We are looking at the surface this minibinder covers on the DUF1893 domain-containing protein from Vallitalea: a run of strand residues, the loop that follows and a neighbouring helix. Whenever we speak of a structure or an effect on binding, we mean something computed, not measured.

Here is the target: MIDKRGAAMGAINLSEEMKGIIEHIKHGDLTCMVEYKGEVVFRSKDKGVKPLMDYIALNKDYSPITVKDKIMGKGAMVLAIKGMAHEVITPIISEKALHLAHQYGIHVFYEKVVPYIVNRTGTGSCPIEASVDGIDTIEEAYQAIVKTLEQLRKGMKS

And here is the starting binder, 65 residues long: MRRSRFQNEYDPRVFVDEDGETHRIESEEQIEELMREYRESGYSERDLSFLERVFAFFAERLRAQ

Predicted complex (target, then binder):
Amino acid sequence: MIDKRGAAMGAINLSEEMKGIIEHIKHGDLTCMVEYKGEVVFRSKDKGVKPLMDYIALNKDYSPITVKDKIMGKGAMVLAIKGMAHEVITPIISEKALHLAHQYGIHVFYEKVVPYIVNRTGTGSCPIEASVDGIDTIEEAYQAIVKTLEQLRKGMKS
Amino acid sequence: MRRSRFQNEYDPRVFVDEDGETHRIESEEQIEELMREYRESGYSERDLSFLERVFAFFAERLRAQ
């Protein structure tokens, strides 16, 4: 069931102020910031889903939060929602992440939507996107991410 | 004015990597090369199956013309 509120919540008329925020994210040193009541309460330079996994592990009770992230795939969106986000600001979001945000009523401000976010070659965070593909329940998707990260940590490349 | 209430920019033949680099898919030959590289990169069979679905999406978009 697709909620028309999702389209309104994902539809973007980017104000000049919001464009400036997105440009700051694009060119800044941080990959992820979490804000609560207008204050930055978490910062990271790590790639992939690690920033939001680390934020969730802090077990803060902030709600609602704003997530600012350079690149939002579906895995990152699952974690933003798990972390009690109501707003996500990102220059780049995947179509599947955007649809999930609409399903959960998350306000997303973005510059570009792409069908998929995948690593080009080598090692990467592709296992995370694979792990949540086809899962739209936040708790199930979160557990799939946790399991996948545990498996990656136990696996060692020779 | 290029403000859109639905999305500001969408190209069904583009993907982005985790570094933010944009990659436009313009041919099935590109898809074949990417999948060869992925198969050589040590991904699990499950993860490769996901990547095959991703690039089947792009191949279908190329053929929709």

At the outset, the binder's first strand and the loop before it pair with the target's backbone, while its second helix lies against the target's Pro115, Tyr116 and Val118.

We begin with N8F+E9K, which is predicted to be harmless, though no improvement. In the binder's loop, Asn8 hydrogen-bonds to the backbone of target Tyr110, and Glu9 pairs with target Val113. Neither replacement keeps a steady contact. A new bond from binder Tyr43 to target Thr121 may compensate. We keep the starting design.

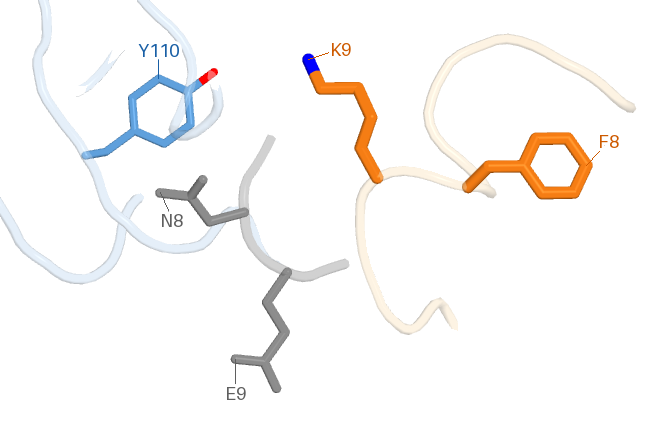
N8F+E9K near target Tyr110, with the old binder overlaid on the new pose, old side chains gray, new ones orange and target residues blue. Each close-up shows one of several predicted models, with close polar atoms joined by dashes; the text counts only contacts that most of the models share.

Next, E9N brings a predicted gain and becomes the best design so far. Glu9 rests against target Lys112, whereas the shorter, neutral Asn9 only grazes target Glu111, Lys112 and Val113 in this model. These contacts do not explain the gain.

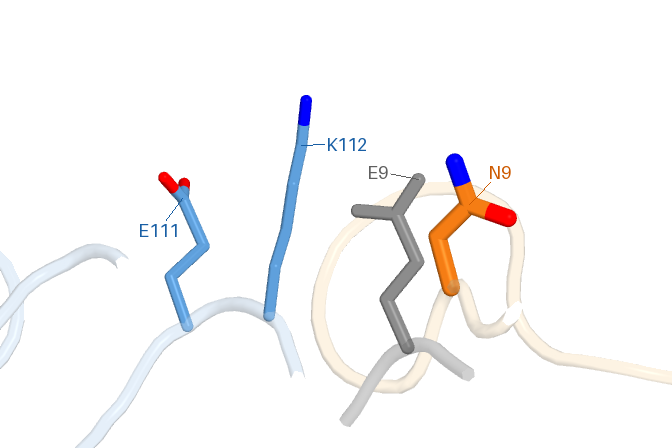
E9N beside target Glu111 and Lys112.

D19N is predicted to be harmless, and we leave it behind. This loop residue trades a salt bridge with target Lys47 for a hydrogen bond, which suggests that a neutral polar partner serves the lysine about as well as a charged one.

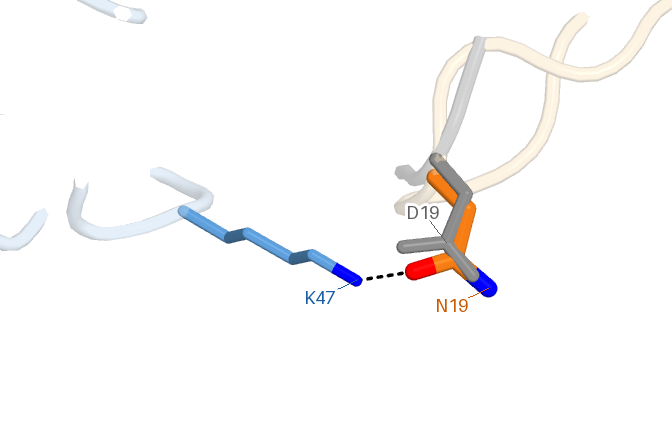
D19N beside target Lys47.

F50W is predicted to be helpful, so we carry it forward with E9N. On the second helix, Phe50 lies against target Tyr116, Glu129, Ala130 and Asp133. Tryptophan keeps these and also reaches target Val118 and Pro127, so its larger ring probably fills the site better. Binder residues 17 to 19 also gain contacts with target Arg120.

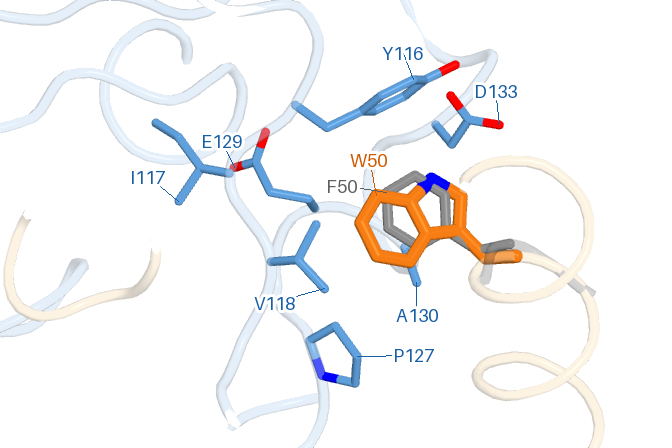
F50W among target Tyr116, Val118, Pro127, Glu129, Ala130 and Asp133.

With F15L we get a large predicted loss. On the first strand, leucine touches target Tyr116 and Val118 just as phenylalanine does, but the binder shifts and its Val16 loses a backbone bond to target Tyr116. The ring may help hold the strand in place.

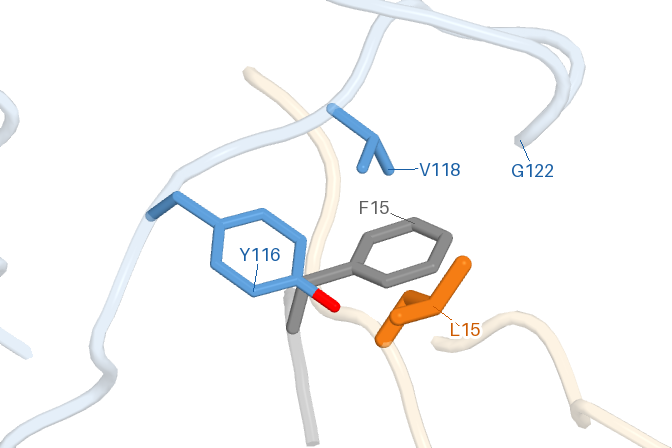
F15L near target Tyr116 and Val118.

Y43Q+F58I is predicted to be very harmful. In the loop between the binder's helices, Tyr43 contacts target Arg120, Ser125 and Pro127, while glutamine settles on target Gly122 instead. On the second helix, Ile58 gives up the packing of Phe58 against target Pro115 and Tyr116. Either missing ring could be responsible.

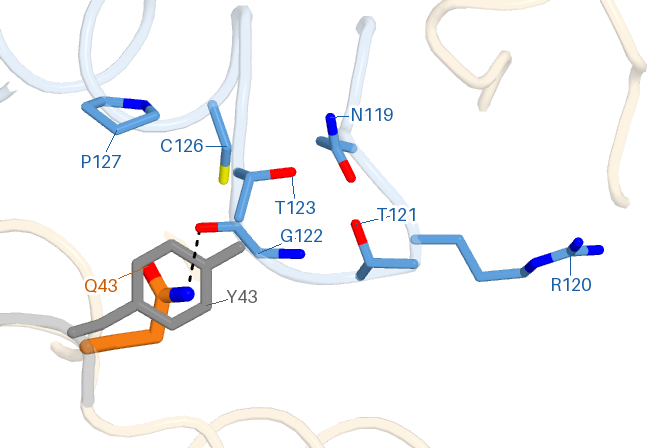
Y43Q near target Arg120, Gly122 and Pro127.

The next step, D11W+W50M, gives a large predicted loss. A loop aspartate that only brushes target Val113 and Pro115 becomes bulky, and the broad ring of binder Trp50 becomes a flexible chain. The binder can no longer be placed reliably, and we cannot separate the edits.

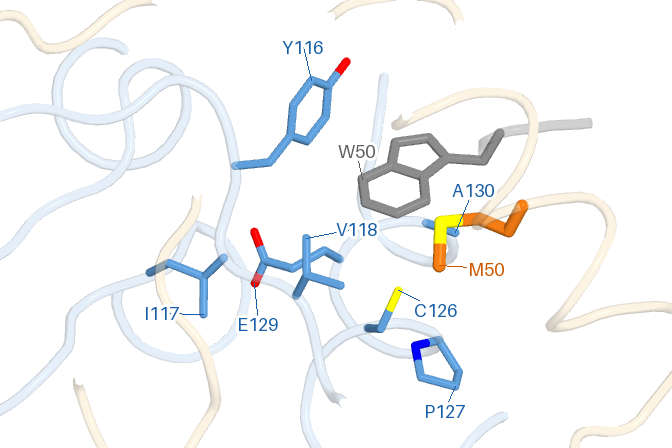
W50M among target Tyr116, Val118, Pro127 and Ala130.

D17V is predicted to be very harmful. On the first strand, Asp17 forms a salt bridge with target Arg120. Valine makes a backbone bond to target Val118 but has no charge, and binder Glu18 and Asp19 lose their bonds to the arginine too. Disrupting this polar cluster is a plausible cause.

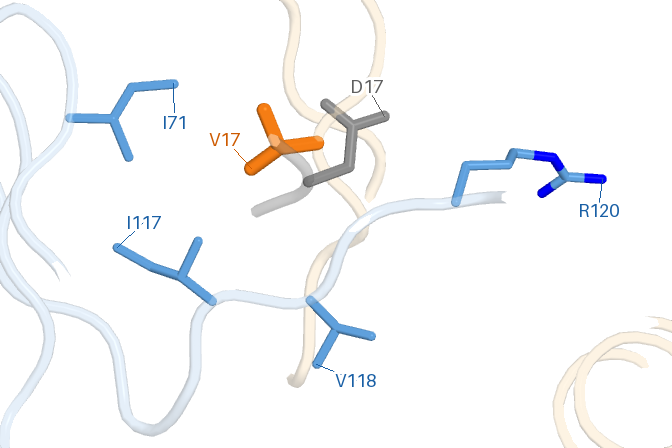
D17V near target Val118 and Arg120.

For N9H+Y10F, the outcome is a predicted loss. In the binder's loop, His9 pairs with the backbone of target Val113, as Asn9 does in the best design so far, and adds contact with target Ala11. Phe10 packs like Tyr10 but lacks the hydroxyl that bonds to target Glu95. That bond may matter, although this pair cannot prove it.

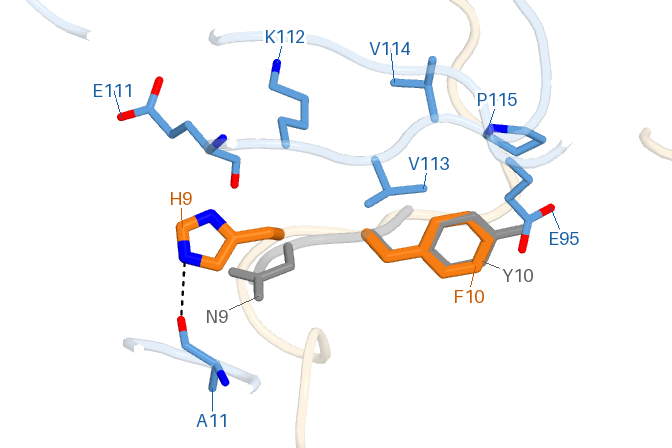
N9H+Y10F near target Ala11, Glu95, Val113 and Pro115.

V14L adds a single carbon and brings a large predicted loss. Both side chains merely skim target Val114 and Pro115 from the first strand, so direct contacts explain little. Binder Trp50 does lose touch with target Val118 and Pro127, hinting at an indirect effect.

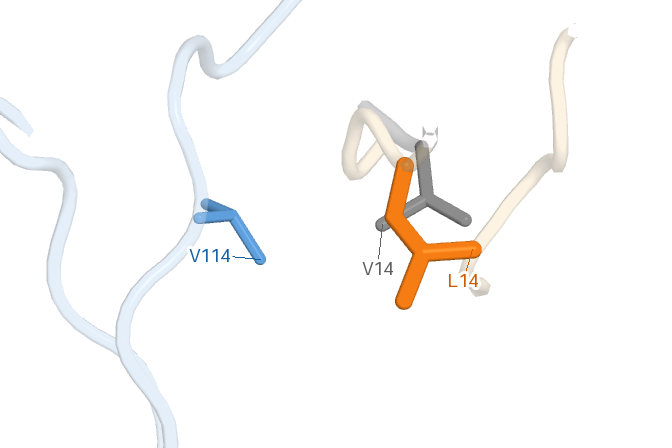
V14L beside target Val114.

E18T+R46M is predicted to be harmful. In the binder's loop, Thr18 stays against target Asn119 but exchanges the glutamate's bond to the backbone of target Arg120 for backbone pairing with target Val118. On the second helix, Met46 drops the arginine's contact with target Ser131. Either change may contribute.

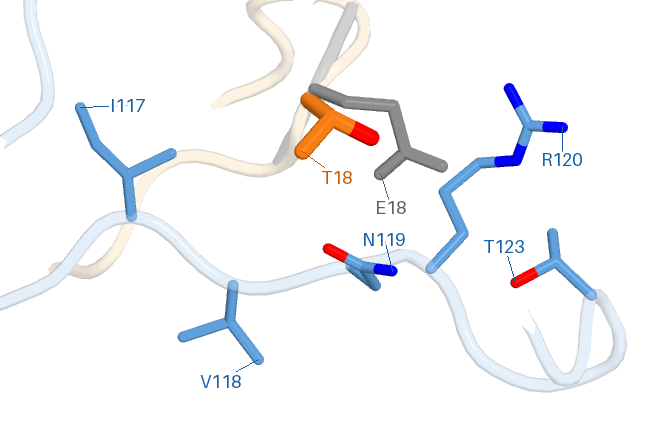
E18T near target Val118, Asn119 and Arg120.

R46E+L51R produces a large predicted loss, with no dependable placement of the binder. Both edits sit on the second helix: one reverses a charge beside target Ser131, and the other puts a charge where leucine lightly touches target Val118. Burying that arginine could be costly, but this is conjecture.

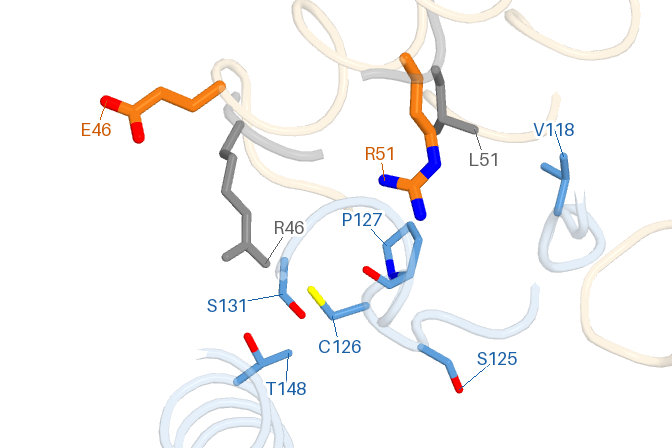
R46E+L51R overlaid on the earlier design's pose, near target Val118, Pro127 and Ser131.

On the second strand, G20F is predicted to be harmful. Glycine hardly reaches target Ile71 and Ile92, while phenylalanine packs against target Lys70 and Ile71. Meanwhile binder Asp17 and Glu18 lose their bonds to target Arg120, so the added packing may come at the expense of the fit nearby.

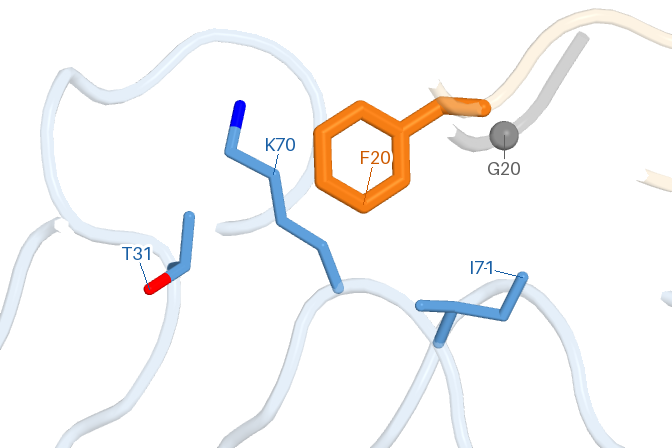
G20F beside target Lys70 and Ile71.

V16K+W50I comes out as a large predicted loss, and the binder's position becomes uncertain. Binder Val16 lies against target Val114 where the strands pair, a setting likely to disfavor lysine's charge. Isoleucine also offers much less surface than binder Trp50, so both edits are suspects.

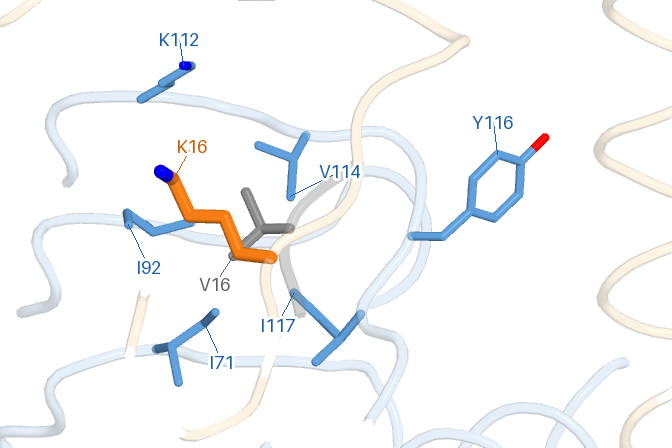
V16K among target Ile92, Val114 and Tyr116.

V16A+A64E is predicted to be helpful, and both edits join the best design so far. Like valine, Ala16 touches target Val114 and pairs with the backbone of target Tyr116 and Val118. Position 64, on the second helix, has no steady target contact before or after. Elsewhere, binder Glu18 gains a bond to target Asn119, while binder Asp17 loses its salt bridge to target Arg120, which therefore seems dispensable here. We cannot credit either edit alone.

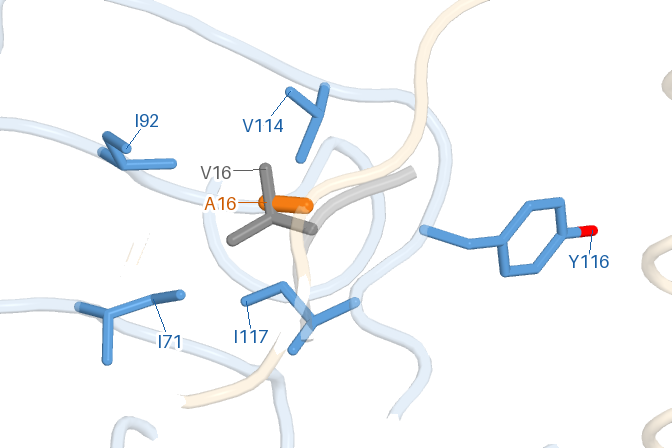
V16A among target Ile92, Val114 and Tyr116.

G20M+V54M is predicted to be very harmful. Met20 finds no steady contact from the second strand, and Met54, on the second helix, touches target Tyr116 as valine does. The binder shifts, losing bonds to target Asn119 and Thr148, perhaps because the extra bulk is hard to accommodate.

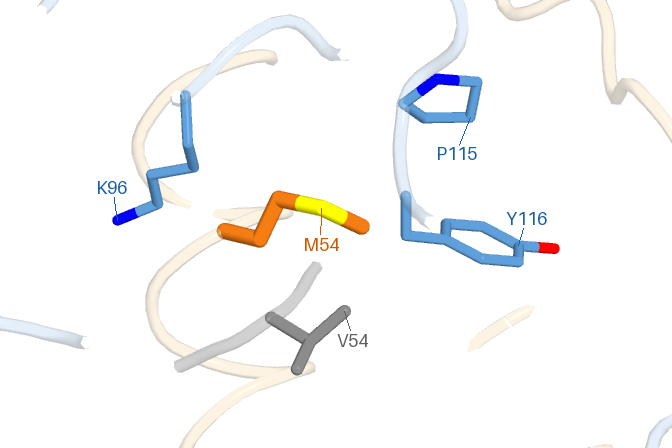
V54M near target Pro115 and Tyr116, with the old binder overlaid on the new pose.

F57M gives a predicted loss. From the second helix, Phe57 covers target Pro115 and Tyr116, whereas methionine reaches only the tyrosine. Aromatic rings stack well against proline, and that may be what is missing.

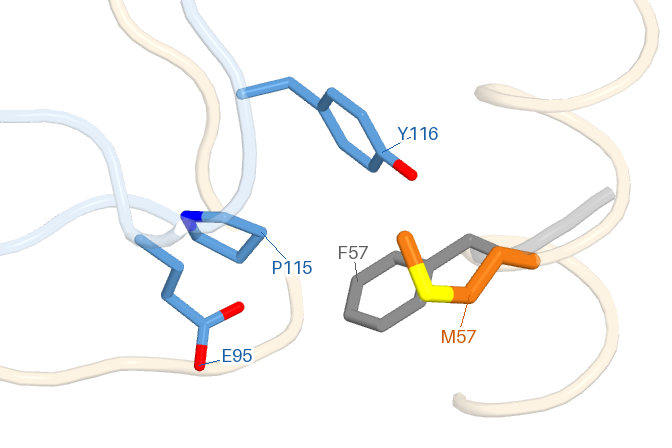
F57M beside target Pro115 and Tyr116.

That leaves E9N+V16A+F50W+A64E as the overall best, a large predicted gain over the start, with a confidently modelled interface.

Here is its sequence: MRRSRFQNNYDPRVFADEDGETHRIESEEQIEELMREYRESGYSERDLSWLERVFAFFAERLREQ

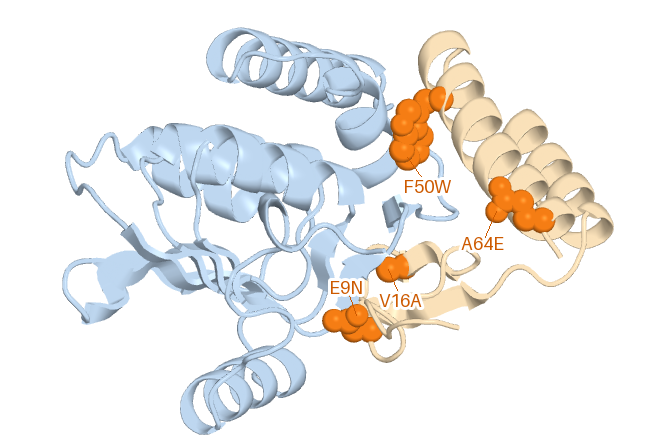
The whole final complex, with the target pale blue, the binder pale orange and the side chains that differ from the start as orange spheres.

So what does this target want from a binder? The predictions favor backbone pairing with target Val113, Tyr116 and Val118, supplied here by binder Asn9 and a small residue at position 16. They also favor aromatic side chains on the binder: tryptophan at 50 between target Tyr116 and the neighbouring helix, phenylalanine at 15 against target Val118, and phenylalanine at 57 over target Pro115. Binder Tyr10, Tyr43 and Phe58 look worth keeping too, though that evidence comes from paired edits.

Around this core, the predictions favor polar binder residues, with aspartate over valine at 17 and either aspartate or asparagine at 19, facing target Lys47. They argue against extra bulk at binder positions 14 and 20, against giving up the interface rings and, more tentatively, against positive charges at 16 and 51.